An asparagine stands out in one exposed loop of this target, a HIT domain-containing protein from a eukaryote: a polar side chain between a valine and a proline, with a greasy hollow close by. The binder is a nanobody, and two of its loops, CDR2 and CDR3, meet this surface. Every structure and binding effect described here is a computed estimate, and only experiments could confirm it.

Target sequence: MAGDPNEKTIFDKIVSGEMPSHKVYEDERVLAFKDVNPKAPTHILIIPKNKDGLSQLRLAQAPQHVELLGHLMCAIAKIAHEQNLGDYRIVINDGPGAGQSVYHLHAHLLAGRPLGWPPG
Starting nanobody: DVQLVESGGGLVQPGGSLRLSCAASGRTFSDYAYGWFRQAPGKAREFVVAISESGSTNDAVSLEGRFTISRDNAKNTVYLQINSLRPEDTAVYYCASARDAWYAFDGREGNYDYWGQGTLVTVSS

Structure prediction before any mutation:
């Protein structure tokens, strides 16, 4: 396990407003904002505002995290629709071998170009 | 481990320009973000500018755009171009690496994992 589930990360500063971001969606549970280092014409990160111990997806447990994760997925679909993204890909990296560098659960929403297969 | 070695410091006249280099070794250069900090005599080390893995930049607002960071992935090197040099720019300049742009662009020393030894820039008449 690469990240402390109880430790604050840079994404907590984005949620609080201490670090600026280009926000594209926000509700009671999730925040979405543009990646500072985009890999596609659309590259949005979607995060829970309260990490609830989810430094990594591998820590998810039913029933504790089911409502949050379901909400996060529905928010992604809503964002994709509102932004008229058409075809898109969602990526969640778990651990350093998969390229995770911020240990606060986040989904990458990628769109705006053909995406390669296999991914990675 | 990453090893960072700064070079290009020296004595320069006010109004001049200088380019500092930071050679990185010991791991994949293109995967990391980099920043420059400086420490003037008797002062705390301060953030100057950072560059993402893909070349996006973020600089300290107070430096009036006189400091430009760039990177050359083929040479595993980060550069700092300093223009319109002033006596208050006299400092030891440090190159540092961070795990990604999110940590680098916050501009705090604690977000940078590896540091060079510094190179001295002295601005005098």

Residues are numbered sequentially along each chain. The asparagine is the target's Asn37, reached by Ser52, Glu53 and Ser54 of CDR2. From CDR3, Trp102 fills the hollow, while Asp106 forms a salt bridge with the target's Lys13. Each mutant below is compared with the parent sequence, meaning the best design so far.

What happens with isoleucine in place of Trp102, at the centre of CDR3, where the tryptophan touches the target's Ile10-helix residues Phe11 and Ile14 as well as Met19, Phe33, Asp35, Val36 and Leu45? The modelled interface deteriorates sharply, and the parent sequence stands. No reliable placement emerges, so new contacts cannot be read. Probably isoleucine is too small to fill a space that the broad aromatic ring occupied.

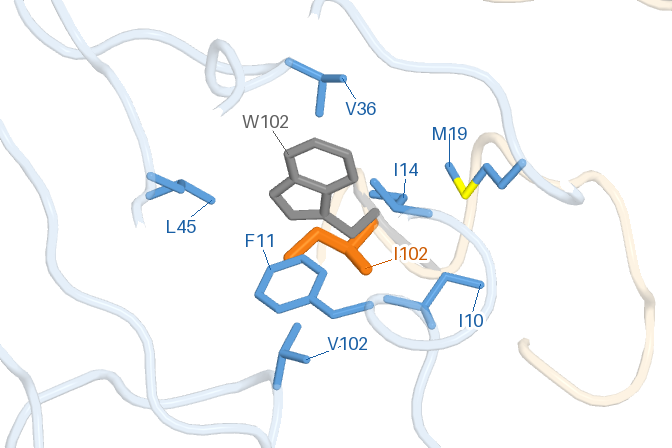
Isoleucine (orange) in place of Trp102 (gray), laid onto the earlier pose, with the target's Ile10, Phe11, Ile14, Met19, Val36, Leu45 and Val102 in blue. These views use one predicted model apiece and draw its polar contacts as dashes; the text follows the consensus of the predictions, so the two can differ.

Phe105, also in CDR3, rests against the target's Val36. Would tryptophan in its place do as well? Computed binding goes down, so the phenylalanine stays. The model again gives no dependable pose; the likeliest inference is that the larger ring is too bulky here.

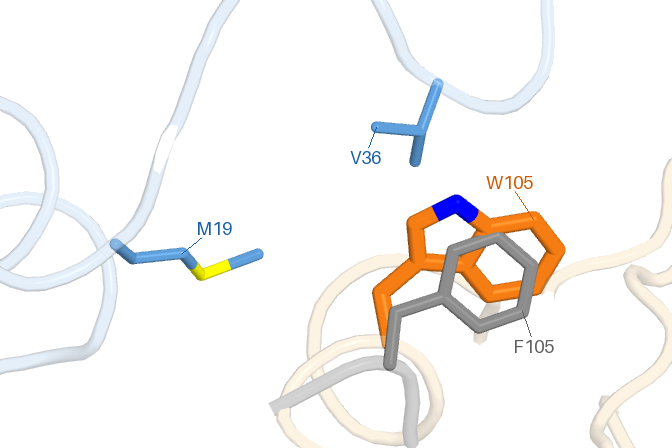
Tryptophan in place of Phe105, near the target's Met19 and Val36.

In CDR2, Ser54 hydrogen-bonds to the target's Asn37. What does lysine in place of Ser54 do? It is computed to be strongly unfavorable, and the parent sequence is unchanged. With no trustworthy pose, the lysine's contacts are unknown, but a long, charged chain is probably a poor substitute for a small, neutral one.

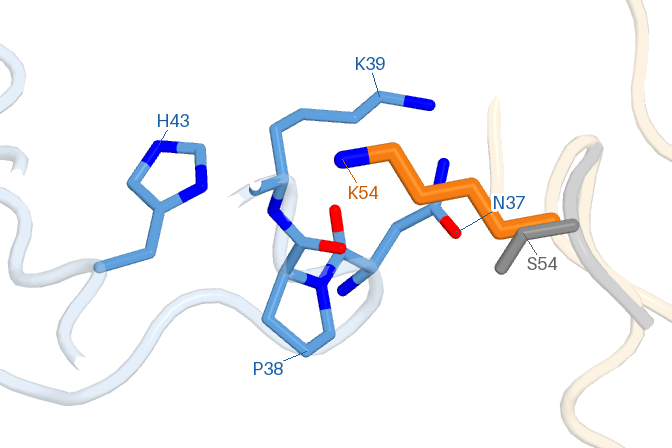
Lysine in place of Ser54, laid onto the earlier pose, near the target's Asn37, Pro38, Lys39 and His43.

Tyr103 of CDR3 lies against the target's Ile10 and Val102. How does leucine in place of Tyr103 compare? The modelled interface improves, and leucine joins the parent sequence. It now touches the target's Ser101 instead. That is no richer a set of contacts, so they do not explain the gain; a less bulky side chain may simply fit better.

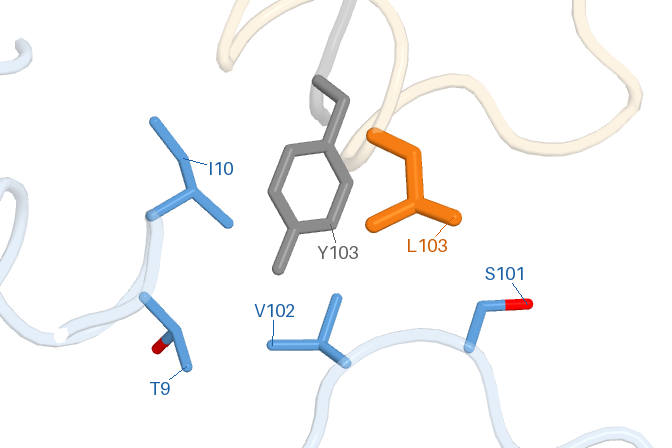
Leucine in place of Tyr103, near the target's Thr9, Ile10, Ser101 and Val102.

In this new parent sequence, the side chain of Ser52 hydrogen-bonds to the backbone of the target's Val36. What does threonine in place of Ser52 change? Computed binding goes up, and the substitution is kept. Threonine holds the hydrogen bond and also packs against Val36, while the binder's Ala101 gains contact with Asn37. The extra methyl group probably adds nonpolar contact without losing the hydroxyl.

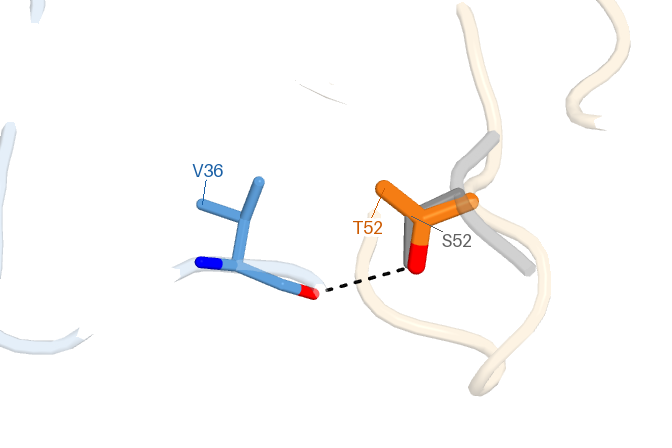
Threonine in place of Ser52, beside the target's Val36.

Glu53 hydrogen-bonds to the target's Asn37 and packs against it. Does glutamine in place of Glu53, nearly the same shape but uncharged, matter? It is computed to be favorable and enters the parent sequence. The listed contacts are identical, so they do not account for the change; losing the negative charge is the likely reason.

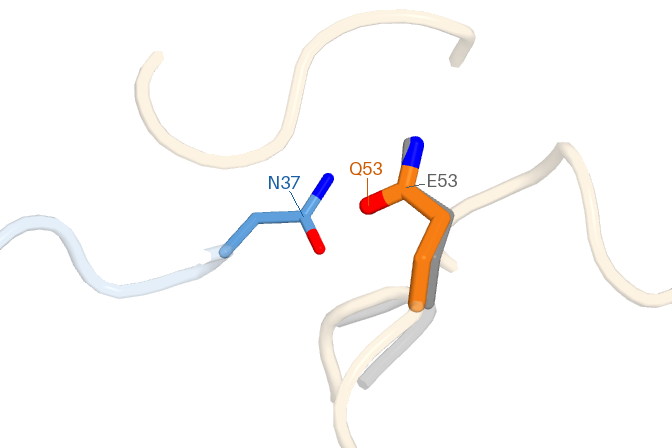
Glutamine in place of Glu53, beside the target's Asn37.

What if Phe105, still against the target's Val36, gives way to leucine? Computed binding is essentially unchanged, and the parent sequence keeps phenylalanine. Leucine touches both Met19 and Val36, and the binder's Asn58 picks up Met19, but the binder's Val61 loses Pro20. These gains and losses may roughly cancel.

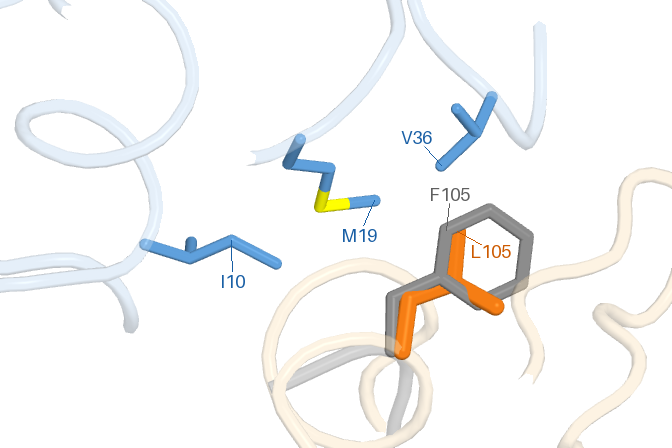
Leucine in place of Phe105, near the target's Ile10, Met19 and Val36.

And isoleucine in place of Phe105, a branched alternative at the same spot? Again the modelled interface neither clearly improves nor deteriorates, so phenylalanine remains. Isoleucine rests on Met19 rather than Val36. Elsewhere, Val61 leaves Pro20 and the binder's Arg108 loses a salt bridge with the target's Glu7. Why these losses cost so little is not evident from the contacts, though the position seems to accept several nonpolar side chains.

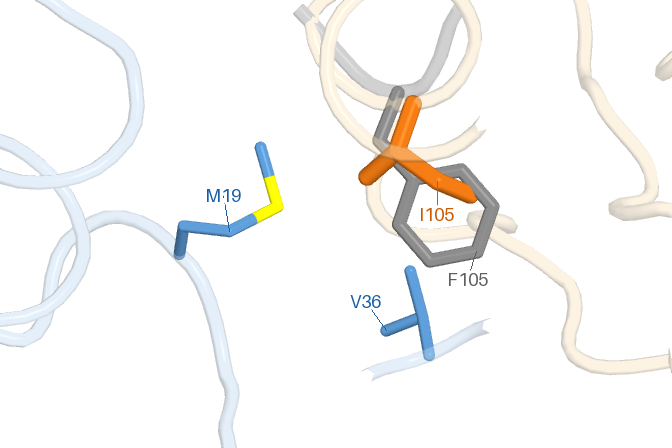
Isoleucine in place of Phe105, near the target's Met19 and Val36.

Ala101, next to the key tryptophan, makes a small contact with the target's Asn37. Could arginine in place of Ala101 reach further? It does, yet computed binding goes down and alanine is retained. The arginine forms a salt bridge with the target's Asp35 and touches Val36 and Asn37; Ser54 also packs on Asn37, while Val61 loses Pro20. The added contacts do not explain the decline, but a long side chain may be hard to accommodate here.

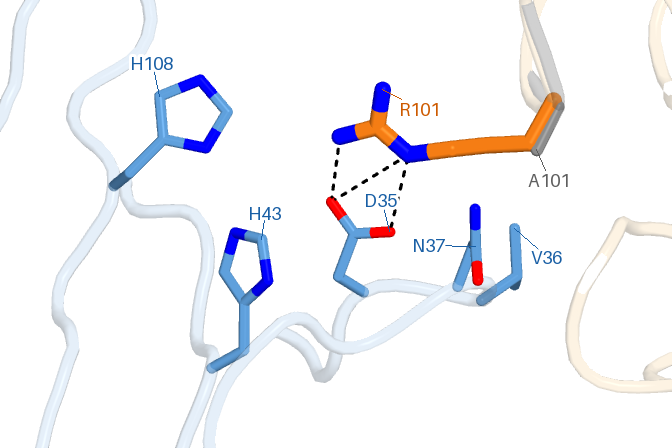
Arginine in place of Ala101, near the target's Asp35, Val36, Asn37, His43 and His108.

In the parent sequence, the side chain of Ser54 now hydrogen-bonds to the backbone of Val36. What follows from glutamate in place of Ser54? The modelled interface deteriorates, and serine stays. Glutamate packs against Asn37 and Pro38 but no longer makes the hydrogen bond, a loss that probably matters more than the added touch.

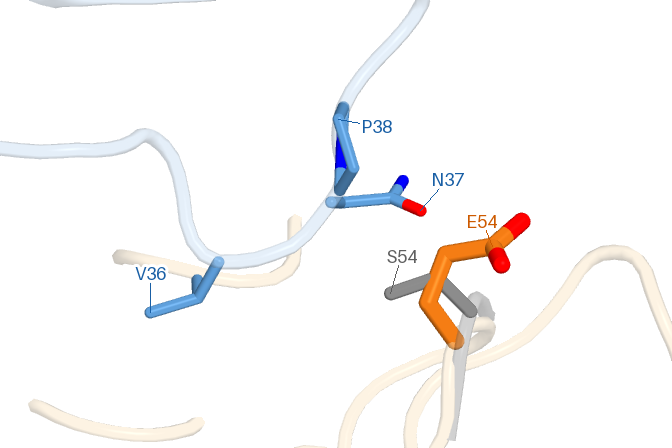
Glutamate in place of Ser54, near the target's Val36, Asn37 and Pro38.

Asn58, toward the end of CDR2, has no steady contact with the target. What does tyrosine in place of Asn58 bring? Computed binding goes up, and tyrosine is carried forward. It packs on the target's Met19 and Pro20, although Val61 gives up its own contact with Pro20. An aromatic ring likely suits these two nonpolar residues better than a polar amide.

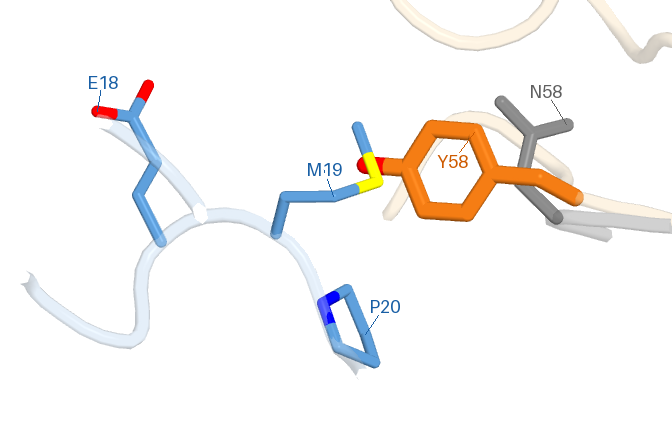
Tyrosine in place of Asn58, near the target's Glu18, Met19 and Pro20.

Gln53 hydrogen-bonds to Asn37 and packs on it. With the other substitutions in place, what does a return to glutamate do? It is computed to be unfavorable, so glutamine stays. The listed contacts are once more the same, which again points, by inference, to the negative charge rather than to reach or shape.

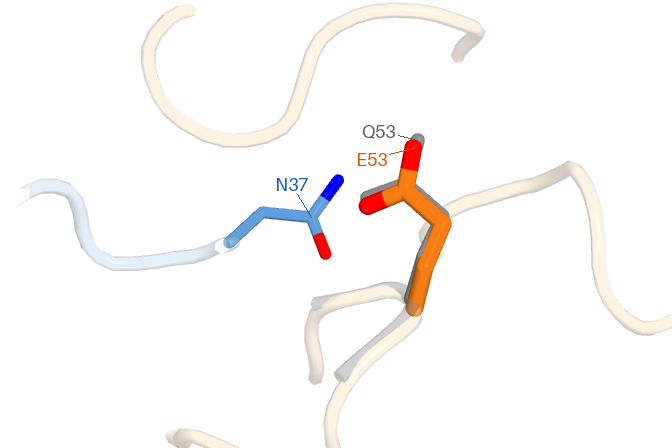
Glutamate in place of Gln53, beside the target's Asn37.

Ser56 of CDR2 hydrogen-bonds through its side chain to the backbone of Val36 and packs on that residue. Is leucine in place of Ser56 better or worse? Neither, to any clear degree, and the parent sequence keeps serine. Leucine still packs on Val36 but cannot form the side-chain hydrogen bond, and Ala101 loses Asn37. Greater nonpolar surface may offset those losses.

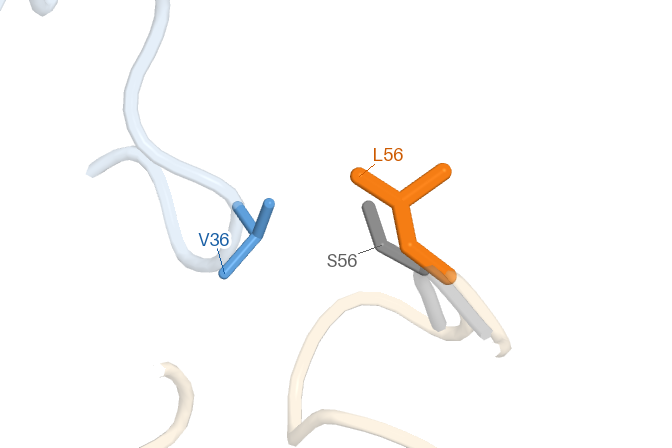
Leucine in place of Ser56, beside the target's Val36.

Thr52 both hydrogen-bonds to the backbone of Val36 and packs on its side chain. What about tyrosine in place of Thr52? The modelled interface deteriorates sharply, and threonine remains. Tyrosine makes only a glancing contact with Val36. Ser56 and Phe105 lose their contacts with Val36 too, while Trp102 gains Val102. The large ring probably disturbs a close-fitting region.

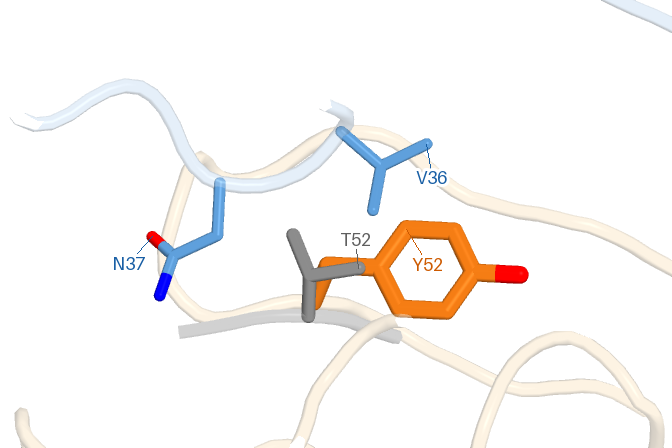
Tyrosine in place of Thr52, near the target's Val36 and Asn37.

Ala101 still touches Asn37. How does tyrosine in place of Ala101 fare, bulky but uncharged? Computed binding goes down by a wide margin, and alanine stays. Yet the tyrosine hydrogen-bonds to Asp35 and packs on Asp35, Val36 and Asn37, Ser54 hydrogen-bonds to Asn37, and Trp102 reaches Val102. The contacts alone would not foretell this; as with arginine, bulk is the plausible culprit.

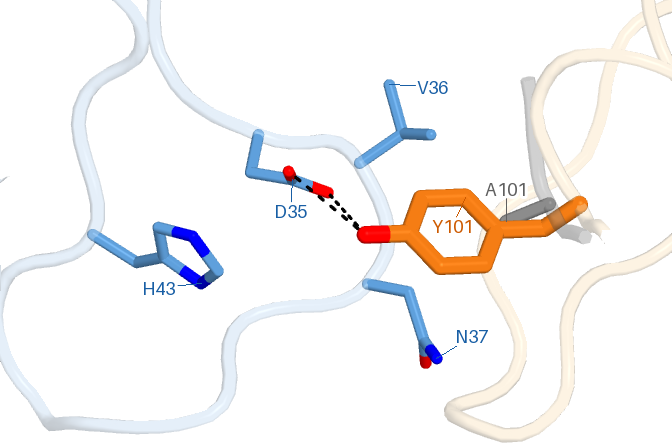
Tyrosine in place of Ala101, near the target's Asp35, Val36, Asn37 and His43.

Ser54 keeps its side-chain hydrogen bond to the backbone of Val36. Can aspartate in place of Ser54, shorter than glutamate, do the same? No: it is computed to be unfavorable, and serine is retained. Aspartate only grazes Val36, Asn37 and Pro38, while Ser56 stops packing on Val36 and Ala101 loses Asn37. The missing hydrogen bond and the added charge likely both count against it.

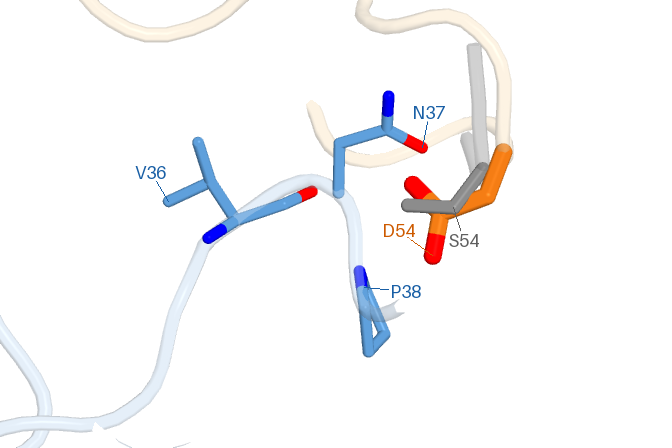
Aspartate in place of Ser54, near the target's Val36, Asn37 and Pro38.

The best design overall is therefore the parent sequence that took up tyrosine at position 58, together with Thr52, Gln53 and Leu103. Its computed binding is far better than that of the starting nanobody, and its modelled interface is confident.

Best design: DVQLVESGGGLVQPGGSLRLSCAASGRTFSDYAYGWFRQAPGKAREFVVAITQSGSTYDAVSLEGRFTISRDNAKNTVYLQINSLRPEDTAVYYCASARDAWLAFDGREGNYDYWGQGTLVTVSS

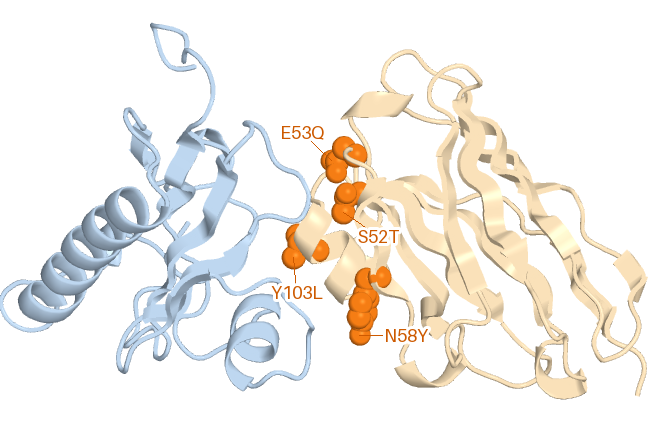
The whole final complex, with the target in pale blue, the binder in pale orange and the side chains that differ from the start as orange spheres.

What, then, does this target want from a binder? The predictions favor a large aromatic at position 102, filling the hollow lined by Ile10, Phe11, Ile14, Phe33, Val36 and Leu45. Beside it, they favor a small residue at 101, even though bulkier ones gain contacts. Position 103 prefers leucine to tyrosine, and 105 accepts phenylalanine, leucine or isoleucine but not tryptophan.

Along the Val36–Asn37 loop, the predictions favor compact, neutral, polar side chains: threonine at 52, where tyrosine is too much, and serine at 54, where lysine, glutamate and aspartate all do worse. At 53, glutamine beats glutamate in both tests. Position 56 tolerates serine or leucine. At 58, tyrosine covers Met19 and Pro20. Asp100, which meets Ser101, and Asp106, which pairs with Lys13, were never varied, so their worth is only suggested by their contacts. Above all, avoid judging a substitution by its number of contacts: here, added contacts often accompany weaker computed binding.